# Antibody Loops on a Bacillaceae RNA-Binding Protein

A surface that mixes acidic, basic and aromatic side chains poses a chemical problem: polar groups that give up water need new partners, and a charge that suits one residue may repel its neighbor. Here the target was an RNA-binding protein from Bacillaceae, possibly a single domain of it, and the binder was an antibody Fv. All structures and outcomes were computed, and no affinity was measured.

Target sequence: MHQLKTVEPYFAAVVRGDKTFEVRKFDRDYQIGDFLDLVHYNPETNQLGKRVTRRITYMLTDQPYVPEGYVILGMVDDVIAIPF

Starting binder: VH: EVQLVESGAEVKKPGASVKVSCKASGYTSTDHSMHWVRQAPGQRLEWMGWIFISSSRTKYSQKFQDRVTITRDTSASTAYMELSSLRSEDTAIYYCARNESDDVNTEPGVPSDKHEYWGQGTLVTVSS VL: QSALTQPASVSGSPGQSITISCTGTSSDYYYLPDVSWFQQHPGKAPKLMLYDGGVRASGVSSRFSGSKSGNTASLTISGLQAEDEADYYCSSYFVSSPYVFGGGTKLTVL

A model of the two together, with the target as the first chain:
Amino acid sequence: MHQLKTVEPYFAAVVRGDKTFEVRKFDRDYQIGDFLDLVHYNPETNQLGKRVTRRITYMLTDQPYVPEGYVILGMVDDVIAIPF
Amino acid sequence: EVQLVESGAEVKKPGASVKVSCKASGYTSTDHSMHWVRQAPGQRLEWMGWIFISSSRTKYSQKFQDRVTITRDTSASTAYMELSSLRSEDTAIYYCARNESDDVNTEPGVPSDKHEYWGQGTLVTVSS
Amino acid sequence: QSALTQPASVSGSPGQSITISCTGTSSDYYYLPDVSWFQQHPGKAPKLMLYDGGVRASGVSSRFSGSKSGNTASLTISGLQAEDEADYYCSSYFVSSPYVFGGGTKLTVL
């Protein structure tokens, strides 16, 4: 589980399901299948708020599309149901 | 406040191994890395490897990958670096360093905040 | 080869501005990743001065600034003071490669 502070307007977009990815520094041991604990964060007050959970399903690091040292984490809501 | 305290100086013979400890206190985050960096007398800083504390996964410099082992004991808040098959050129100060990762999202306009902490260094002398 | 090249030494007089360069080879990336800068006084552990290409670490004087142009990052120290005399290292993180330091630059304040 990776706990990540998430500021507005991006937190609301994640909660709505509009934003299905995260742009982060690749300074954590992110793996496909890991869970993200996205925590509402107000940097002006240093306060944490509500949380949502997402699961990493894809990781993009390829240059020139992603700067060196960064990763784009594709993610889904906590449902892994692909029936045969 | 994060503090890193390393084990005391060591004197070793060629062919031996050394294990340096790095005890951390004052942590506010569990999702971080611990690096090991050495510096021979009068020489540049040299990165040896790192460990991700939560997963215990490691990555090593190509130069050291066949001789270095980095481990951790989360119950003791301690990381370890073991260097085997010591030679005289391994005489150096060995530092542990903690990168407290900025866990705020990185979209444009979001400020980053980074803290980096270093141990005091452990002198390892390899002599016959 | 080192991925990061620094001049061996630079010098300046008190009150002057000086610049220390850090040049990456471009063989493994499209442009130099953002660098960190460390100050090291003799017998002491390195101290983080700048990160993410130019963000000052907590407690670092505004006399220290960083910039990047192409494959060269620069540390600039304005209003040079005697205590600025130290070794300076750039460092960059490569996701596909080991974390590396530049060769270091000795700053002498005359």

H: and L: mark the binder's heavy and light chains, each numbered sequentially, and unprefixed residues belong to the target. A script made each mutant from the parent, the best design up to that point. The starting design had no reliably modelled pose.

## The heavy-chain loops and CDR-L1

For the mutant combining H:Phe52Glu, H:Thr106Val and L:Tyr30Gly, the interface with the target was predicted to be weaker. The edits added an acid to CDR-H2, removed a hydroxyl from CDR-H3 and stripped a ring from CDR-L1. Neither design had a dependable pose, so contacts could not explain the result.

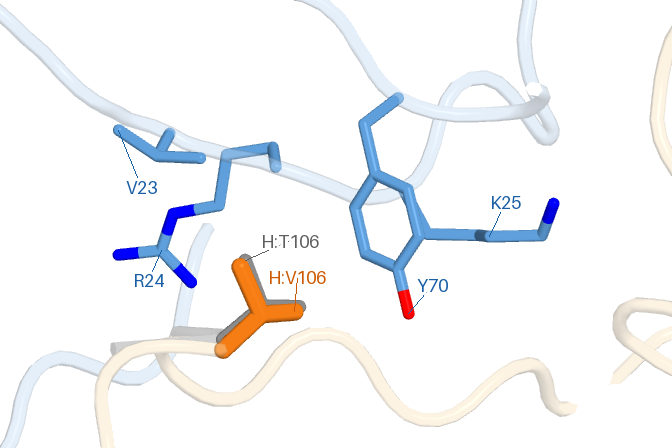
H:Thr106Val is shown with Val23, Arg24, Lys25 and Tyr70; in close-ups the old side chain is gray, the new one orange and the target's residues blue. Only one of the repeated predictions is pictured each time, with dashes for its possible hydrogen bonds; only those that persist from model to model count as bonds in the text.

With H:Phe52Leu and L:Pro33Glu, the binder's predicted hold on the target loosened. An aromatic ring became aliphatic and a rigid proline became a flexible acid, but the pose remained too uncertain to interpret. The starting design stayed the parent.

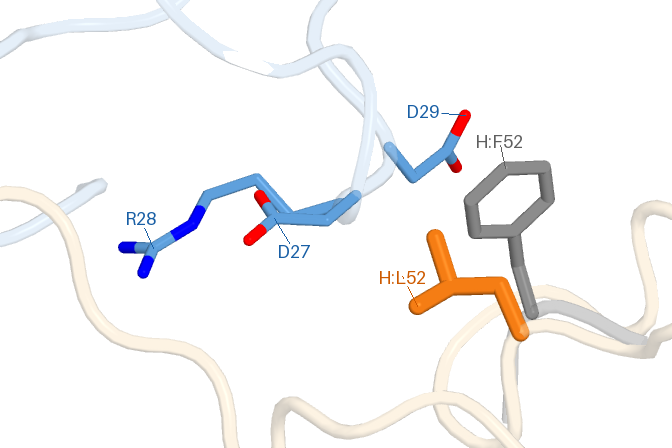
H:Phe52Leu is shown with Asp27, Arg28 and Asp29, the old binder laid onto the new pose.

The H:Asp103Ser and H:Thr106Val mutant was built from that parent. Toward the target, it was predicted to be the stronger binder, and a credible pose emerged. In CDR-H3, H:Ser103 hydrogen-bonded to Arg24 and paired backbone to backbone with Lys5, while H:Val106 packed against Val23, Arg24 and Tyr70. A small hydroxyl and a nonpolar branch apparently suited these target strands, although the valine had also been present in an unsuccessful mutant. Both edits were carried forward.

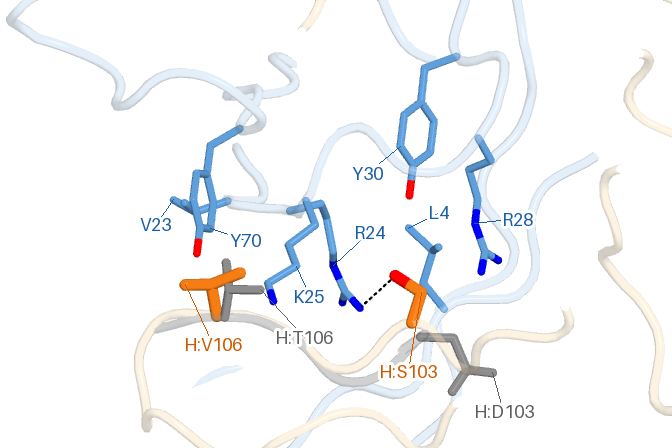
H:Asp103Ser and H:Thr106Val are shown with Leu4, Val23, Arg24, Lys25, Arg28, Tyr30 and Tyr70.

## The surface around Lys25 and Arg28

The verdict on the H:His115Glu and L:Tyr93Met mutant was that it bound better in the model. Position H:115 made no lasting contact with either side chain. In CDR-L3, L:Tyr93 had rested only on Gly69, whereas L:Met93 also reached Lys25, Phe26 and Asp27. A flexible, nonpolar chain may have followed this surface better than a rigid ring, though the edits were not separated. This mutant became the parent.

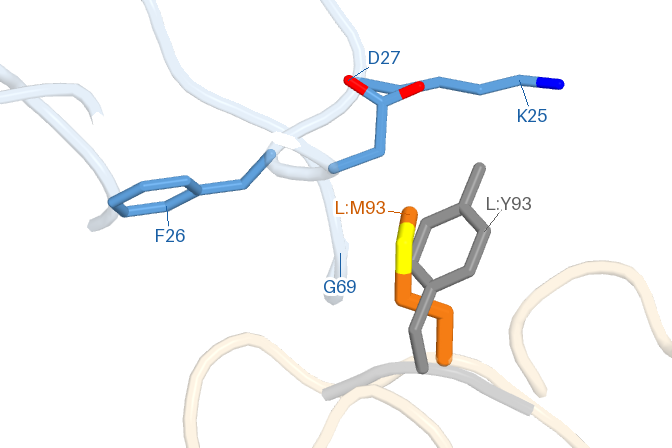
L:Tyr93Met is shown with Lys25, Phe26, Asp27 and Gly69.

With H:Ser101Tyr, H:Pro108Ser and L:Tyr31Arg in place, the binder was expected to bind far better. H:Tyr101 kept the serine's backbone hydrogen bond to Arg28 and added packing against Lys25 and Asp27. H:Ser108 touched Val7 as well as Tyr10, the proline's partner. L:Arg31 only grazed Gln63 and Glu68, where the tyrosine had made no steady contact.

Elsewhere, H:Val106 gained a backbone pairing with Val23, the H:Glu107 backbone bonded to Tyr10, and L:Asp34 bonded to Tyr70. H:Asn105 gave up packing on Val7 and Tyr10 and a hydrogen bond to Glu22. Removing the proline may have let CDR-H3 settle along the target, but the credit was shared, and all three edits entered the parent.

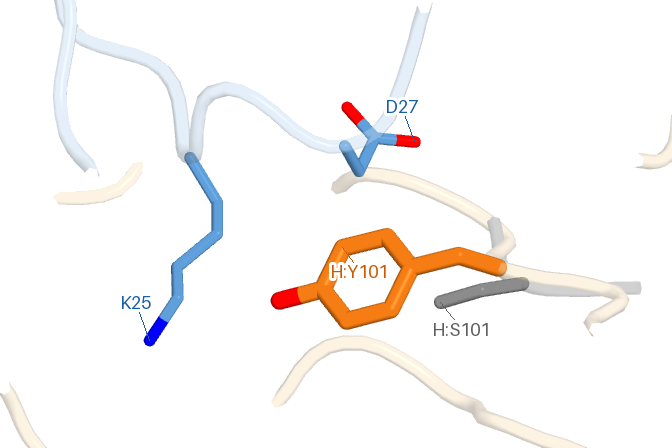
H:Ser101Tyr is shown with Lys25 and Asp27.

For the H:Trp50Tyr and L:Asp52Asn mutant, the computed interface was far weaker. In CDR-H2, H:Trp50 had packed on Arg28, a contact the smaller tyrosine did not maintain. In CDR-L2, the salt bridge from L:Asp52 to Lys25 became a neutral hydrogen bond. H:Tyr101 also left Lys25, and L:Asp34 lost Tyr70. These conservative edits probably removed what the two basic residues favored, a broad ring and a countercharge. The parent was retained.

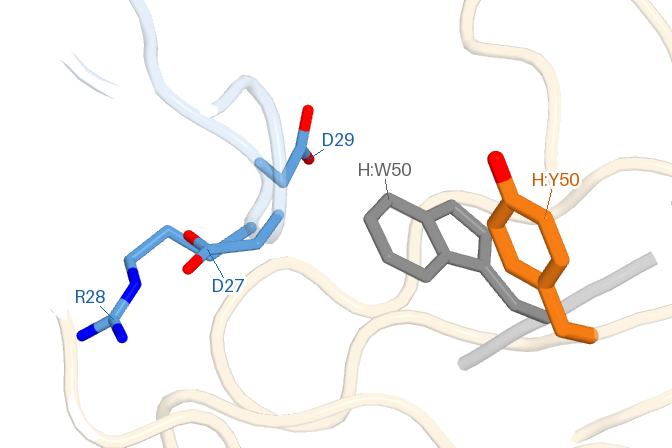
H:Trp50Tyr is shown with Asp27, Arg28 and Asp29.

With H:Phe52Glu, H:Ser54Asp and H:Asn99Lys, the modelled grip slackened. H:Phe52 had lain against Arg28 and Asp29, and the glutamate instead brought negative charge close to Asp29. H:Ser55 lost its hydrogen bond to that residue, and H:Arg57 lost both its salt bridge there and its bond to Gln31. H:Asp54 merely brushed Met1, and position H:99 stayed out of contact. Repulsion at Asp29 was a likely cause, and the edits were dropped.

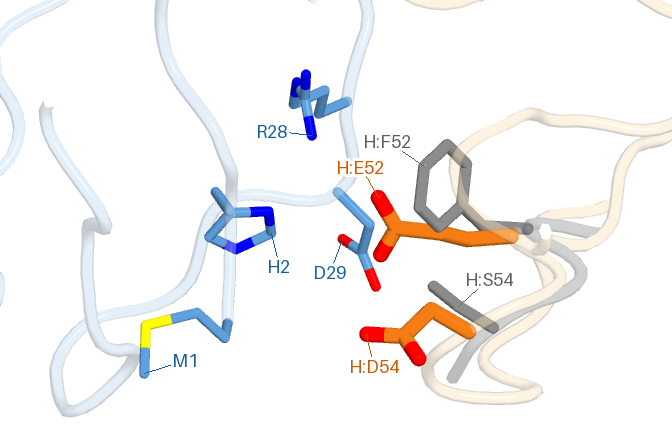
H:Phe52Glu and H:Ser54Asp are shown with Met1, His2, Arg28 and Asp29.

## CDR-H3 and the target strands

The H:Asp31Ser and H:Ser108Asp mutant came from the same parent and was predicted to be much the weaker binder. Serine in CDR-H1 abolished the salt bridge from H:Asp31 to Arg28. H:Asp108 kept Tyr10 but lost Val7, and the backbone bonds of H:Val106 and H:Glu107 disappeared as H:Asn105 returned to packing on Val7 and Tyr10. The lost ion pair, a charge beside a largely nonpolar patch, or both could have been responsible.

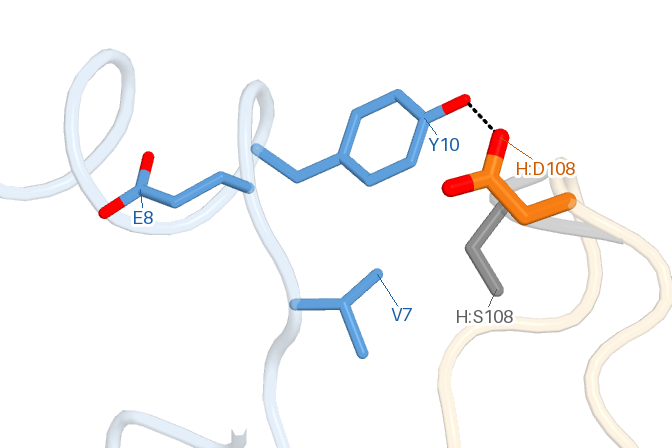
H:Ser108Asp is shown with Val7, Glu8 and Tyr10.

For H:Asp31Asn with H:Ser103Asp, the prediction was poorer binding. Asparagine, similar in shape to aspartate but uncharged, also failed to hold Arg28. H:Asp103 kept the backbone pairing with Lys5 and traded the serine's hydrogen bonds to Arg24 for a salt bridge, but it sat near the like charge of Asp27. H:Glu107 also came close to Glu22. The new ion pair apparently did not repay these costs.

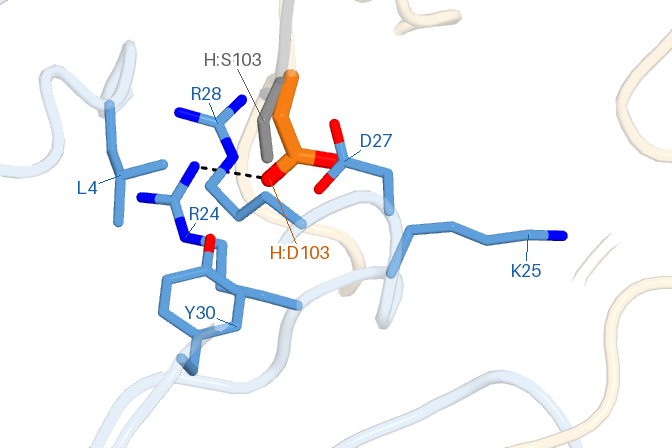
H:Ser103Asp is shown with Leu4, Arg24, Lys25, Asp27, Arg28 and Tyr30.

With H:Ser103Asp and L:Met93Tyr in place, the binder was expected to bind far worse. The aspartate now bridged both Arg24 and Arg28, yet still lay near Asp27. L:Tyr93 touched only Asp27, giving up the methionine's packing on Lys25 and Phe26. Both reversions pointed the same way as the earlier gains, and added salt bridges were again no guarantee of improvement. The parent kept serine and methionine.

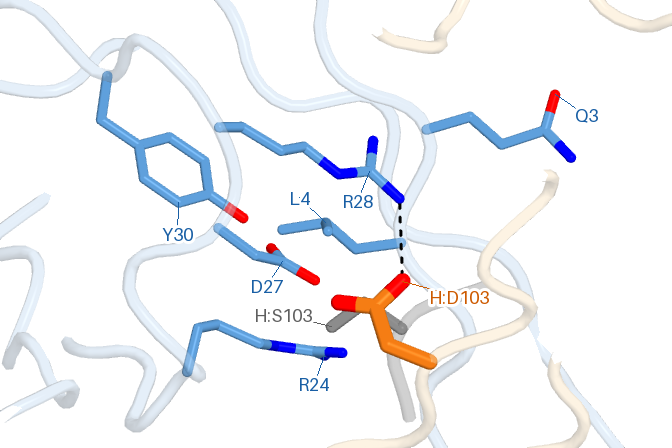
H:Ser103Asp is shown with Gln3, Leu4, Arg24, Asp27, Arg28 and Tyr30.

For the H:Ser108Met and L:Asp34Leu mutant, the predicted interface was much poorer, and no trustworthy pose remained. In the parent, H:Ser108 had fitted against Val7 and Tyr10, and L:Asp34 had hydrogen-bonded to Tyr70. Leucine's side chain could not make that bond, and methionine may have been too long for its site, but neither explanation could be checked.

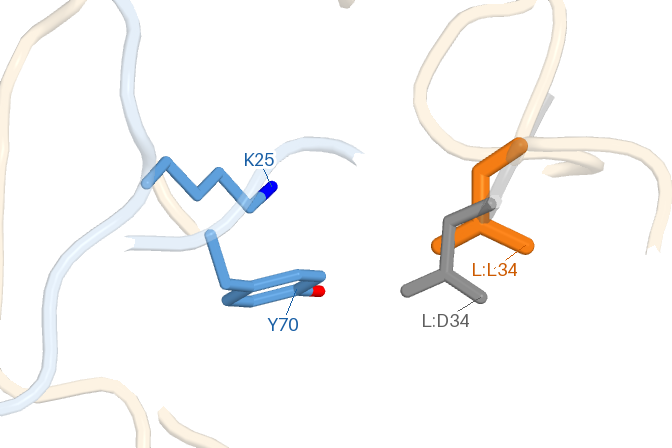
L:Asp34Leu is shown with Lys25 and Tyr70.

With H:Phe52Lys and H:Val104Glu, the computed hold loosened sharply, and the pose was again uncertain. H:Phe52 had packed on Arg28 and Asp29, and H:Val104 on Lys5 and Tyr41. Each new charge had a possible partner, in Asp29 or Lys5, but nonpolar packing against those side chains may have mattered more than pairing with their tips.

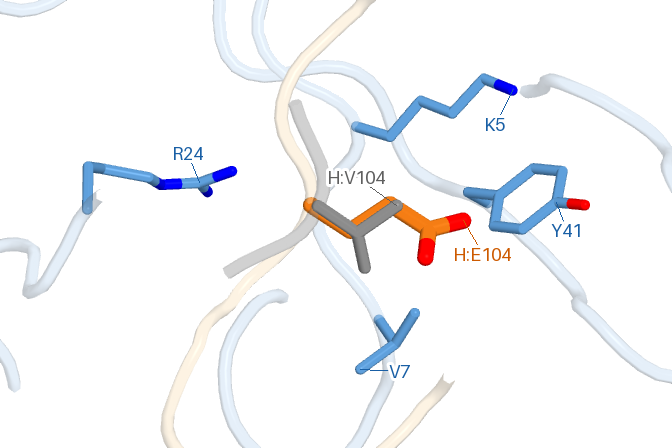
H:Val104Glu is shown with Lys5, Val7, Arg24 and Tyr41.

The H:Arg57Lys and H:Asn105Met mutant, made from the unchanged parent, was modelled as by far the weaker binder. H:Arg57 had formed salt bridges with Asp29 and Asp34 and hydrogen bonds to Gln31 and the Asp29 backbone. Lysine kept the charge but scarcely reached these residues, plausibly because it lacked arginine's broad array of donors. H:Met105 packed on Thr6, Val7 and Tyr10 but lost the asparagine's bonds to the backbones of Lys5 and Val7.

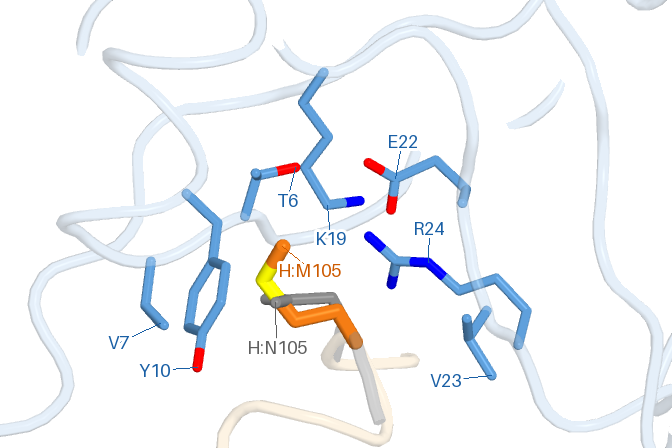
H:Asn105Met is shown with Thr6, Val7, Tyr10, Lys19, Glu22, Val23 and Arg24.

## The light-chain loops and their neighbors

The L:Arg31Gln and L:Asp52Phe mutant came out as a far poorer binder in the prediction. Glutamine lost the arginine's faint contacts with Gln63 and Glu68. L:Phe52 packed against Lys25 but could not replace the salt bridge, and H:Ser55 and H:Arg57 lost hydrogen bonds to Asp29 and Gln31, respectively. Together with the asparagine mutant, this suggested that Lys25 favored an acid here.

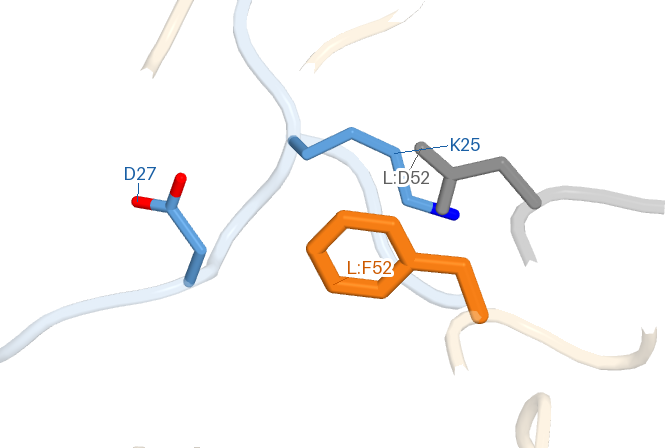
L:Asp52Phe is shown with Lys25 and Asp27.

With H:Tyr101Met and L:Pro33Ser in place, the binder was expected to bind less well. H:Met101 packed on Asp27 and Arg28 but lost the tyrosine's contact with Lys25 and the backbone bond to Arg28. L:Ser33 did not keep the proline's packing on Glu68. L:Phe94 also left Glu68, and L:Asp34 lost Tyr70, so the proline may have helped position its neighbors.

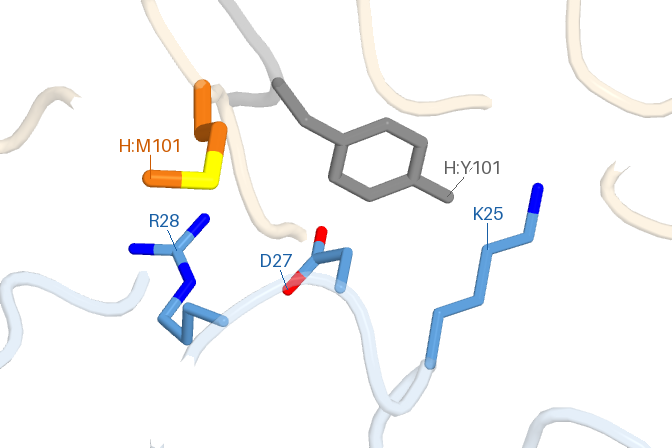
H:Tyr101Met is shown with Lys25, Asp27 and Arg28.

For the H:Asp102Asn and L:Pro33Arg mutant, the modelled interface was greatly weakened. H:Asp102 had packed against Lys5 and formed a salt bridge with it, and the neutral amide did neither. L:Arg33 packed on Glu68, as proline had, without gaining an ion pair. L:Asp34 lost Tyr70 and L:Val95 lost Thr61, which new contacts from H:Asp31 to His2 and Arg28 evidently did not offset.

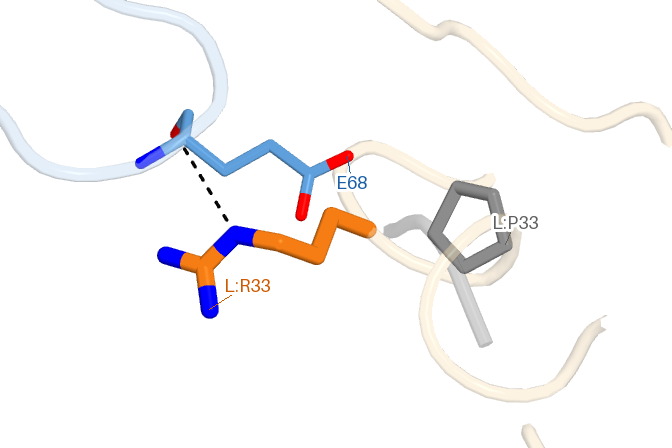
L:Pro33Arg is shown with Glu68, the old binder laid onto the new pose.

With H:Phe52Glu, L:Asp28Asn and L:Met93Arg, the predicted hold weakened. The glutamate again faced Asp29 in place of the ring's packing, and H:Ser55 and H:Arg57 again lost contacts. L:Arg93 kept none of the methionine's packing on Lys25, Phe26 and Asp27, while position L:28 had no steady contact before or after. Both new charges had displaced nonpolar contacts, a likely reason for the decline.

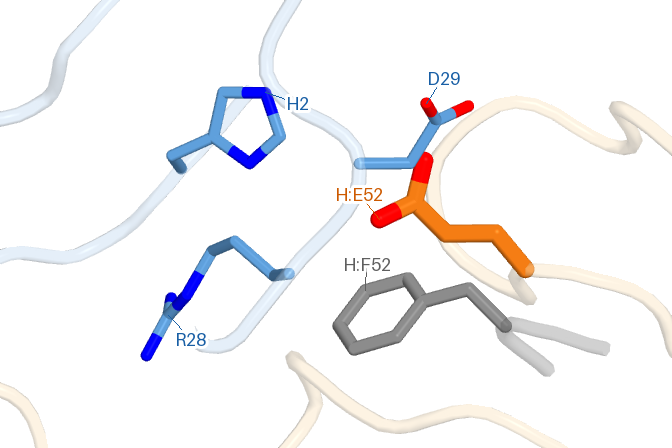
H:Phe52Glu is shown with His2, Arg28 and Asp29.

## The assembled interface

The best design carried H:Ser101Tyr, H:Asp103Ser, H:Thr106Val, H:Pro108Ser, H:His115Glu, L:Tyr31Arg and L:Tyr93Met. It was predicted to bind far better than the starting design, with a confidently modelled interface.

Final binder: VH: EVQLVESGAEVKKPGASVKVSCKASGYTSTDHSMHWVRQAPGQRLEWMGWIFISSSRTKYSQKFQDRVTITRDTSASTAYMELSSLRSEDTAIYYCARNEYDSVNVESGVPSDKEEYWGQGTLVTVSS VL: QSALTQPASVSGSPGQSITISCTGTSSDYYRLPDVSWFQQHPGKAPKLMLYDGGVRASGVSSRFSGSKSGNTASLTISGLQAEDEADYYCSSMFVSSPYVFGGGTKLTVL

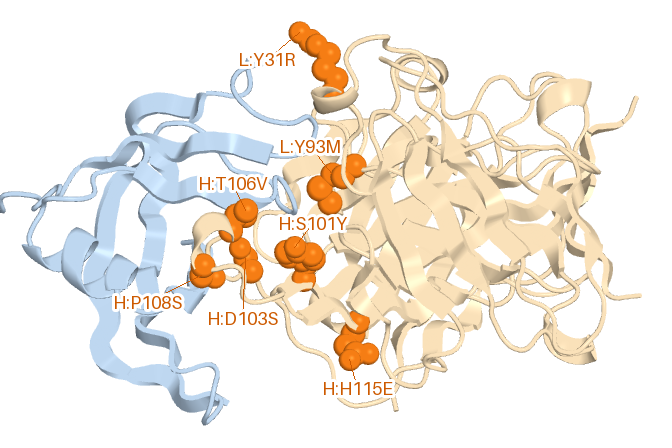
The whole final complex is shown with the target pale blue, the binder pale orange and the side chains that differ from the start as orange spheres.

Because edits always came in groups, each preference remained an inference. The predictions favored a CDR-H3 that paired with the target backbone at Lys5 and Val23, with small neutral residues at H:103 and H:108, asparagine at H:105, and valines at H:104 and H:106. They favored acids at H:31, H:102 and L:52 to meet Arg28, Lys5 and Lys25, another at L:34 for Tyr70, and arginine at H:57 for Asp29, Gln31 and Asp34. The stretch from Lys25 to Asp29 was best covered by aromatic rings at H:50, H:52 and H:101 and methionine at L:93, with proline at L:33 against Glu68.

The predictions disfavored acids close to Asp27 or Asp29, charges in place of nonpolar packing, and neutral substitutes for the paired acids. Even seemingly mild exchanges, such as aspartate to asparagine or arginine to lysine, lost the contacts on which this modelled interface rested.